# Designing an antibody against a dinitrogenase cofactor biosynthesis protein

A lone arginine stands on a helix of our target, in a site rich in acidic side chains, beside an exposed strand. The target is a dinitrogenase iron-molybdenum cofactor biosynthesis protein from Bacteroidales, and our binder is an antibody Fv. Every structure and outcome you will meet comes from computation, with nothing measured at the bench.

Here is the target: MKVAITSSGKELTSLPDKRFGRCNYFVIYDTENDSVEVVDNPNRDHNEGAGPAAVQLIASKGAGKIITGHLGDKAATVAKRLGMEMTPLDDNQRSVEEVIQMIRQNN

And here is the starting antibody: VH: EVQLVESGGGLVQPGGSLRLSCAASGFTVSSFVMHWVRQAPGKGLEWVAYILLKESSTSYADSVKGRFTISADTSKNTAYLQMNSLRAEDTAVYYCARLPIPYVTSSGTPIYDLSAYWGQGTLVTVSS VL: DIQMTQSPSSLSASVGDRVTITCRASQSISNNLAWYQQKPGKAPKLLIYSASSLQSGVPSRFSGSRSGTDFTLTISSLQPEDFATYYCQQTYTLPATFGQGTKVEIK

Backbone model:
């Protein structure tokens, strides 16, 4: 399964981005291959529809789960329709790599 | 399950050629950085080359530039190392691997493995 | 290219000993360093990635640390299965360079 984590930067040492639709990057962690693809978020500067467009983007990458700070109502509706799981961030003190390590330990 | 299986090693005279194969399973070879690493008998590990097909990107260690060519065939899910003008110092066990090293894509964002995957190795002996 | 200077080249130790292996990078590589264990006739096995992150399934007696360009692998209490050769590898940029290795032998 692939997990999408919102990220403030390209590096796994970056902090997660609290925003979903306007985050800087998505980190797509593949739990089966233990690999990462960092994806630029072109929707972050859109006037509207950033959340639903971001769900479409990460779904096109095969993500079945979202880890983010805030997920707006429109984005949540689209994610639920696509059968995606949504998990809020525990806190914003852990890097994206630390979040990934927690996912790896729980498997 | 990710698996890598090398083949094509053997005994060859100096100046000769060999082609090594790395059959991959559990992933699509074109989407991951594939590496060759070698180890001379009783010696340490030496990185040889990489290929990332989806970016049309390759690179080689200075010790093999101009003599070795890395390639991959998506239809067979296999990476290759063509070794020409072989020298005695090329004698080694050759491993194919996926390694935890970031590759910066053309879009400026990285891809990489969080683990390492190695084949069993194939022995190349260059001797008269 | 980035050179990795590993020390010592070999050491003798007894079961239960604390073992320390050092690797120095010729330039800054941040936390981009991996440690491998290799037994005769076998492919290397990843122990540590990102300088200090323990790979899944690796015993907690293994740990890694960084101080500037100096990296340390520590085995807190050596076990019979730990007699092997250990390599560092910089994972900052290609070409991926390895240290020359450290052979840990039974005393």
């Amino acid at each position: 399964m692939k997990v999408a984590i919102t990220s403030s930067g390209k590096e796994l040492t970056s902090l997660p981005d609290k925003r979903f639709g306007r985050c800087n990057y998505f980190v797509i962690y593949d739990t089966e291959n233990d690999s990462v693809e960092v994806v630029d978020n072109p929707n972050r500067d859109h006037n509207e529809g950033a959340g639903p467009a971001a769900v479409q983007l990460i779904a096109s990458k095969g993500a079945g789960k979202i880890i983010t700070g805030h997920l707006g109502d429109k984005a949540a509706t689209v994610a639920k329709r696509l059968g995606m799981e949504m998990t809020p961030l525990d806190d914003n003190q852990r890097s994206v790599e630390e979040v990934i390590q927690m996912i790896r330990q729980n498997n | 399950e990710v698996q890598l299986v090398e083949s094509g090693g053997g005994l060859v005279q100096p100046g000769g050629s060999l082609r090594l194969s790395c059959a991959a399973s559990g992933f699509t070879v074109s989407s991951f950085v594939m590496h060759w690493v070698r180890q001379a008998p009783g010696k340490g590990l030496e990185w040889v080359a990489y290929i990332l097909l989806k970016e049309s990107s390759t690179s080689y260690a200075d010790s093999v530039k101009g003599r070795f060519t890395i390639s991959a065939d998506t239809s067979k899910n296999t990476a290759y190392l063509q070794m020409n003008s072989l020298r005695a110092e090329d004698t080694a066990v050759y491993y194919c691997a996926r390694l935890p090293i970031p590759y910066v894509t053309s879009s400026g964002t990285p891809i990489y493995d969080l683990s390492a995957y190695w084949g069993q190795g194939t022995l190349v002996t260059v001797s008269s | 290219d980035i050179q990795m200077t590993q020390s010592p080249s070999s050491l003798s130790a007894s079961v239960g000993d604390r073992v320390t292996i050092t690797c120095r990078a010729s330039q800054s590589i941040s936390n981009n360093l991996a440690w491998y264990q290799q037994k005769p006739g076998k492919a290397p096995k990843l122990l540590i990635y990102s300088a200090s992150s323990l790979q899944s399934g690796v015993p907690s007696r293994f740990s890694g640390s960084r101080s500037g360009t100096d990296f340390t692998l520590t085995i807190s209490s050596l076990q019979p299965e730990d007699f092997a050769t250990y390599y560092c590898q910089q994972t900052y940029t290609l070409p991926a360079t390895f240290g020359q290795g450290t052979k840990v032998e039974i005393k």

Numbering runs sequentially along each chain. I call antibody residues heavy or light; all others belong to the target.

At the outset, CDR-H3 lies along the strand, with heavy Pro110, Tyr112 and Leu114 pairing backbone to backbone with Val38, Val36 and Asp34. The light chain meets the helix at Glu97, Gln101 and that arginine, Arg104. Each variant is built on the best design so far and compared with it.

## Heavy Ile101Val

For the heavy Ile101Val variant, predicted affinity rises. Neither side chain at this CDR-H3 position holds a steady target contact, so the effect is probably indirect. Heavy Arg98 and Tyr112 gain hydrogen bonds to the backbones of Asn33 and Lys10, respectively, while heavy Gly108 and Thr109 lose theirs. We keep the valine.

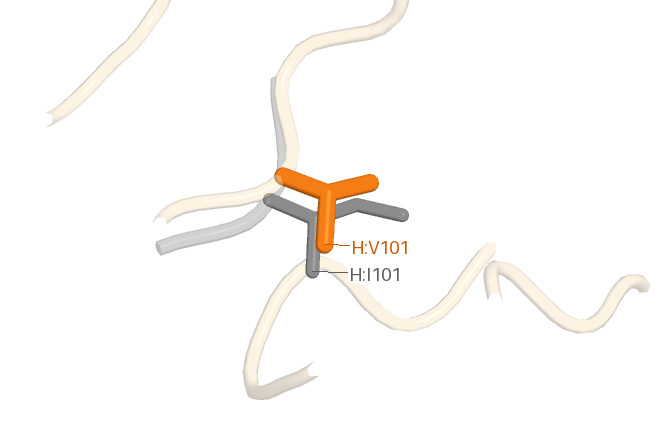
Heavy Ile101Val, old side chain gray and new orange; target residues, blue in these close-ups, are too distant to appear here. Here and below, any dashes link polar atoms that lie close in one sampled model; the description keeps to bonds found in a majority of the models.

## Heavy Asp113Thr and Leu114Gln

Together, heavy Asp113Thr and Leu114Gln make the antibody bind far worse in the prediction, which yields no trustworthy pose. Heavy Asp113 only grazes the target, but heavy Leu114 rests against Tyr29, Asp34 and Val36. A polar amide may suit that largely hydrophobic patch poorly, though we cannot separate the edits. Both are dropped.

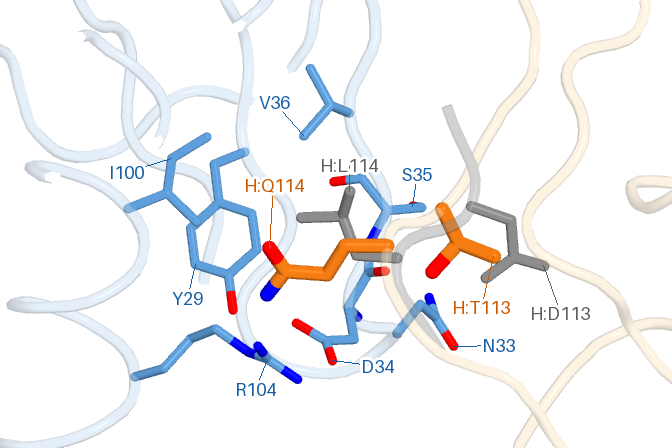
Heavy Asp113Thr and Leu114Gln laid onto the earlier pose, with Tyr29, Asn33, Asp34, Ser35 and Val36.

## Light Tyr49Leu

Predicted binding under light Tyr49Leu is improved. This framework tyrosine lies against Arg104 and hydrogen-bonds to it, whereas leucine has no lasting contact. Meanwhile, light Asn31 gains a hydrogen bond to Glu97. Perhaps the smaller residue lets the light chain settle better against the helix. The edit stays.

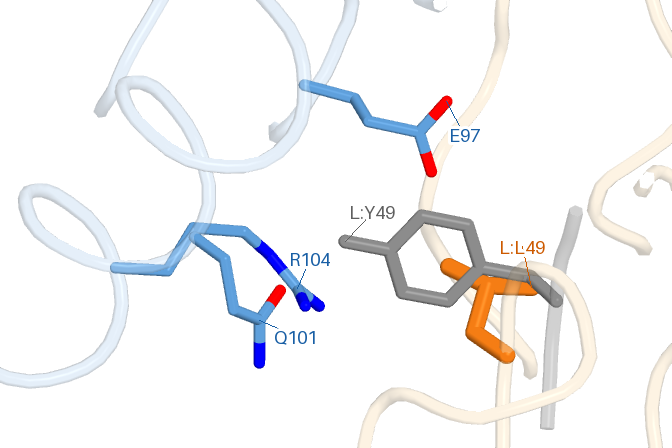
Light Tyr49Leu, with Glu97, Gln101 and Arg104.

## Heavy Pro110Arg

Next comes heavy Pro110Arg, and modelled affinity improves. Arginine retains proline's backbone pairing and packing with Val38 and adds a salt bridge to Glu11, the likely source of the gain. Light Ser53 also comes to rest against Gln101. We carry the arginine forward.

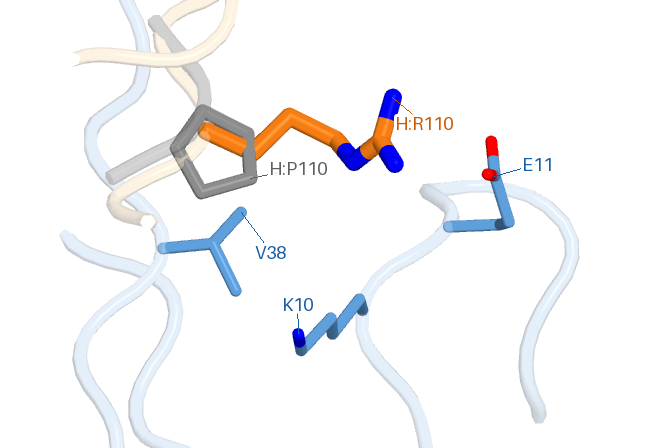
Heavy Pro110Arg, with Lys10, Glu11 and Val38.

## Light Asn32Tyr

With light Asn32Tyr, we get a far looser predicted binder. In CDR-L1, the asparagine has no steady contact, while tyrosine hydrogen-bonds to Glu11 and the Leu12 backbone. Those new bonds do not explain the loss, and they remind us that added contacts need not help. We keep the asparagine.

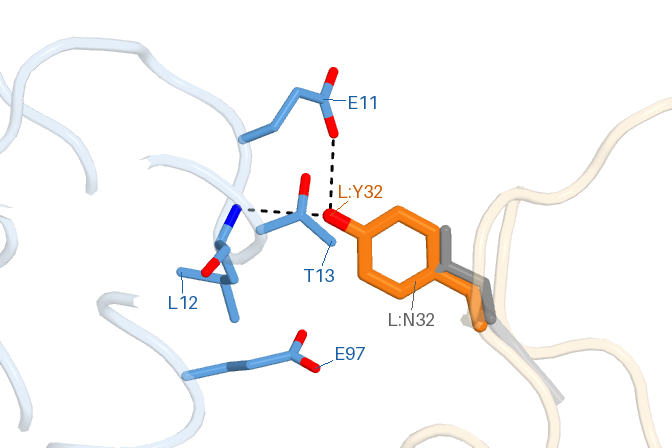
Light Asn32Tyr, with Glu11, Leu12, Thr13 and Glu97.

## Heavy Thr109Ile and light Ser30Tyr

For the variant combining heavy Thr109Ile and light Ser30Tyr, computed affinity falls sharply. The isoleucine leans on Glu37 just as threonine does, and the tyrosine finds no stable partner where serine brushes Thr13. The contacts offer little explanation, and either edit could be responsible. Neither is kept.

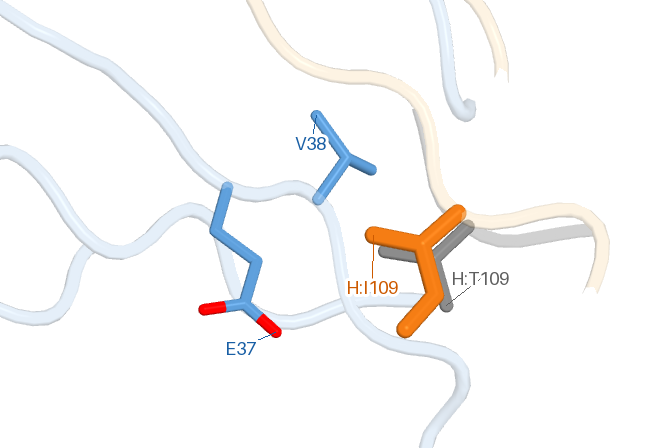
Heavy Thr109Ile, with Glu37 and Val38.

## Heavy Val29Ile

Heavy Val29Ile makes essentially no difference to predicted binding. That fits a conservative swap in CDR-H1 where neither residue steadily touches the target. The best design so far stands.

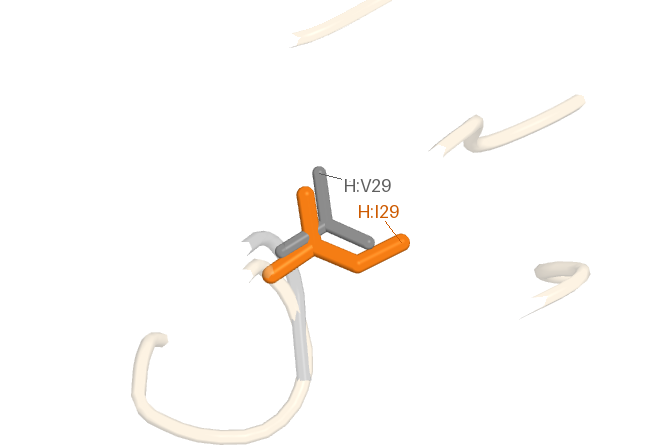
Heavy Val29Ile, with no target residue near enough to draw.

## Heavy Tyr112Phe

Under heavy Tyr112Phe, modelled binding is impaired. The ring still nestles against Leu12, Val36 and Val38, and the backbone still pairs with Val36. The hydrogen bond to the Lys10 backbone, however, leaves with the hydroxyl. That plausibly explains the loss, even though heavy Arg110 now touches Lys10. Tyrosine remains.

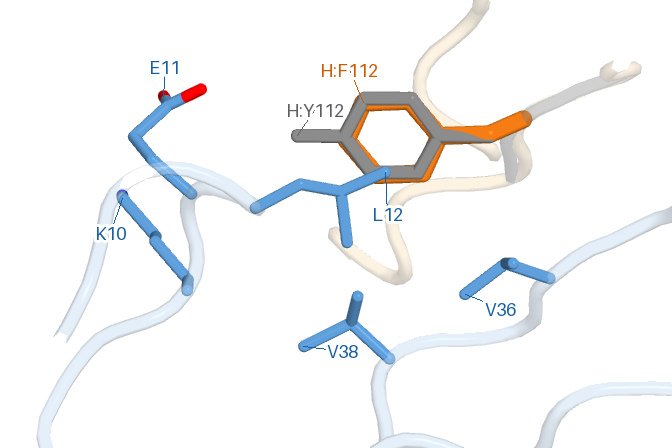
Heavy Tyr112Phe, with Lys10, Leu12, Val36 and Val38.

## Heavy Val29Ile and Asp113Gln

Now we pair heavy Val29Ile with heavy Asp113Gln, and predicted affinity improves. The isoleucine again makes no steady contact, the glutamine only skims Asp34 and Ser35, and heavy Leu114 gains packing against Arg104. Since the isoleucine alone is neutral, I suspect that removing a negative charge near Asp34 helps, but the glutamine is never tested alone. Both edits go forward.

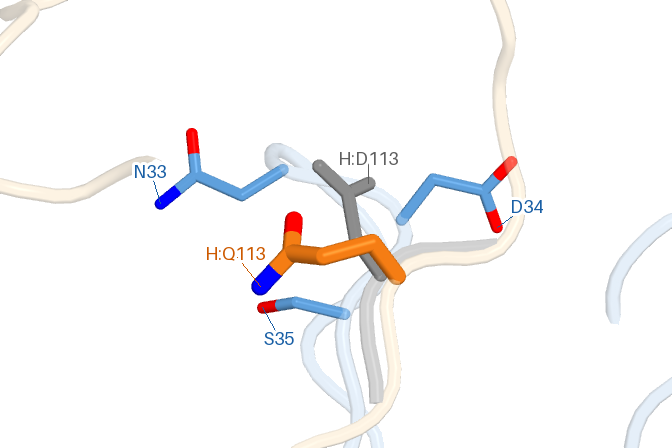
Heavy Asp113Gln, with Asn33, Asp34 and Ser35.

## Heavy Leu114Arg and light Gln55Glu

Heavy Leu114Arg with light Gln55Glu gives a much looser binder in the model. The arginine forms salt bridges with Asp34 and Glu97, and the glutamate, in CDR-L2, turns a hydrogen bond with Arg104 into a salt bridge. Yet leucine's packing against Tyr29, Val36 and Arg104 disappears, the new positive charge sits near Arg104, and heavy Arg110 loses its packing with Val38. These costs may outweigh the new charge pairs, though neither edit is isolated. We discard both.

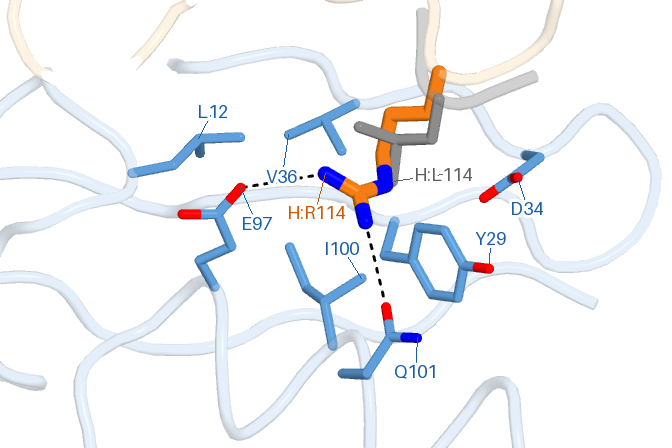
Heavy Leu114Arg, with Tyr29, Asp34, Val36, Glu97 and Ile100.

## Heavy Ile111Leu

For heavy Ile111Leu, expected affinity falls steeply. Both isomers lie against Glu37, so the contacts do not tell us why. Isoleucine's beta branch favors an extended backbone, which may matter in a loop pairing with a strand. Isoleucine stays.

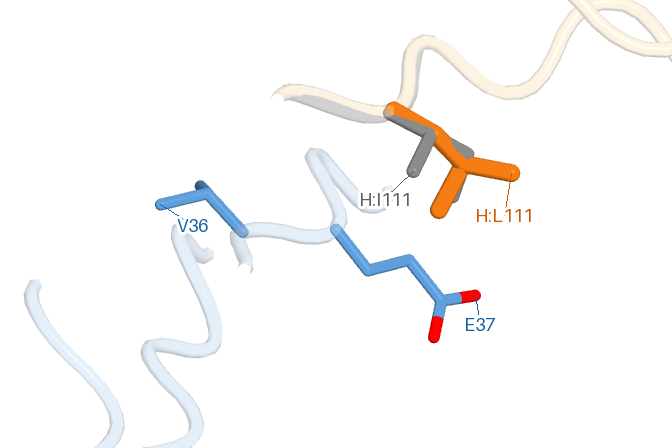
Heavy Ile111Leu, with Val36 and Glu37.

## Heavy Leu114Asp

Heavy Leu114Asp makes predicted binding far worse. The antibody adopts a different pose, and aspartate holds none of leucine's contacts. A short, charged side chain presumably cannot cover Tyr29 and Val36, and it may repel Asp34. This time the loss traces to this position alone, and we keep leucine.

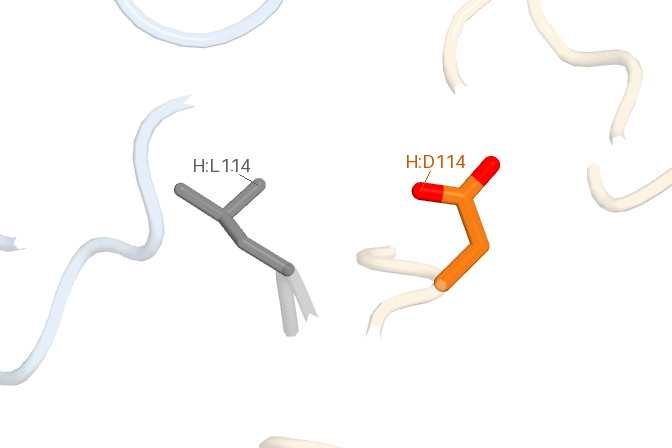
Heavy Leu114Asp, with the old binder laid onto the new pose and no target residue close enough to draw.

## Heavy Pro102Phe

Computed binding under heavy Pro102Phe is improved. Neither residue steadily contacts the target, so replacing proline may act by reshaping CDR-H3. Heavy Arg110 now lies against Lys10 and hydrogen-bonds to its backbone, despite their like charges. Heavy Tyr112 gives up its own bond there and its contact with Val38, so that bond is evidently not essential. We adopt the phenylalanine.

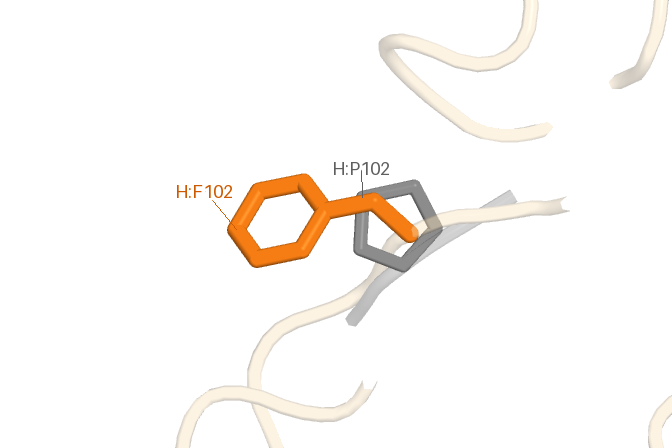
Heavy Pro102Phe, with no target residue within drawing range.

## Heavy Tyr112Val

We turn to heavy Tyr112Val, and predicted affinity worsens greatly. Valine still touches Leu12 and Val36 and keeps the backbone pairing, so the contact partners do not explain it. My inference is that a small side chain covers this surface less fully than a ring. Tyrosine is retained.

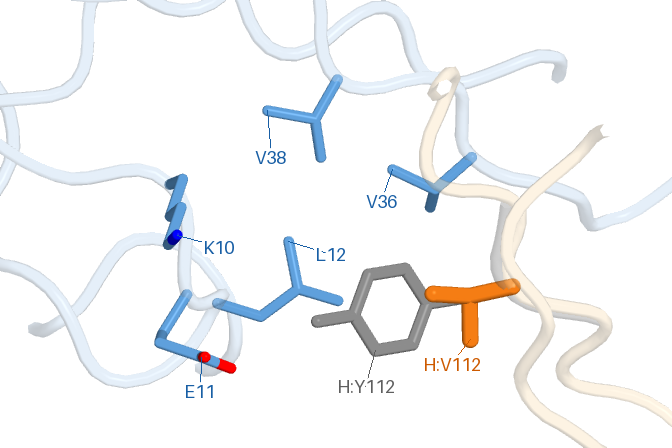
Heavy Tyr112Val, with Lys10, Leu12, Val36 and Val38.

## What this target wants

The best design overall carries heavy Val29Ile, Ile101Val, Pro102Phe, Pro110Arg and Asp113Gln, plus light Tyr49Leu. It is predicted to bind far better than the start, with a confidently modelled interface.

Here is its sequence: VH: EVQLVESGGGLVQPGGSLRLSCAASGFTISSFVMHWVRQAPGKGLEWVAYILLKESSTSYADSVKGRFTISADTSKNTAYLQMNSLRAEDTAVYYCARLPVFYVTSSGTRIYQLSAYWGQGTLVTVSS VL: DIQMTQSPSSLSASVGDRVTITCRASQSISNNLAWYQQKPGKAPKLLILSASSLQSGVPSRFSGSRSGTDFTLTISSLQPEDFATYYCQQTYTLPATFGQGTKVEIK

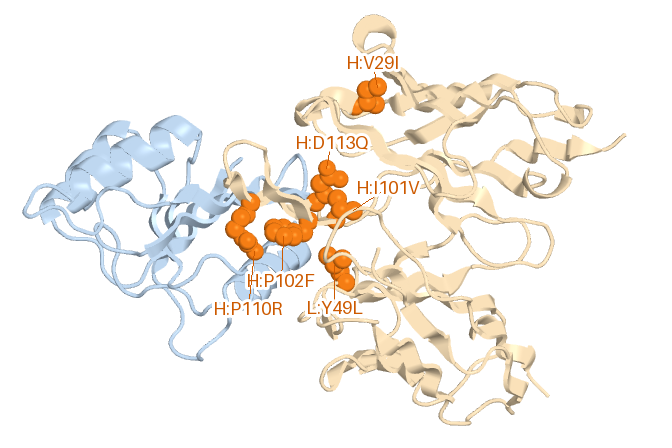
The final complex, target pale blue and binder pale orange, with side chains that differ from the start as orange spheres.

The predictions favor a CDR-H3 that pairs its backbone with Asp34, Val36 and Val38. Along it, they favor arginine at heavy 110 to reach Glu11, isoleucine at heavy 111 beside Glu37, tyrosine at heavy 112 over Leu12 and Val36, and leucine at heavy 114 against Tyr29 and Val36. Neutral glutamine at heavy 113 appears to suit the neighborhood of Asp34.

At the helix, the favored design offers uncharged polar groups, with light Ser50, Ser53 and Gln55 meeting Glu97, Gln101 and Arg104, and has leucine at light 49. Residues without steady contacts matter too, as valine at heavy 101 and phenylalanine at heavy 102 show.

The predictions argue against shrinking heavy 112, swapping heavy 111 for leucine, placing tyrosine at light 32, and giving up the hydrophobic side chain at heavy 114, even when new salt bridges come in exchange.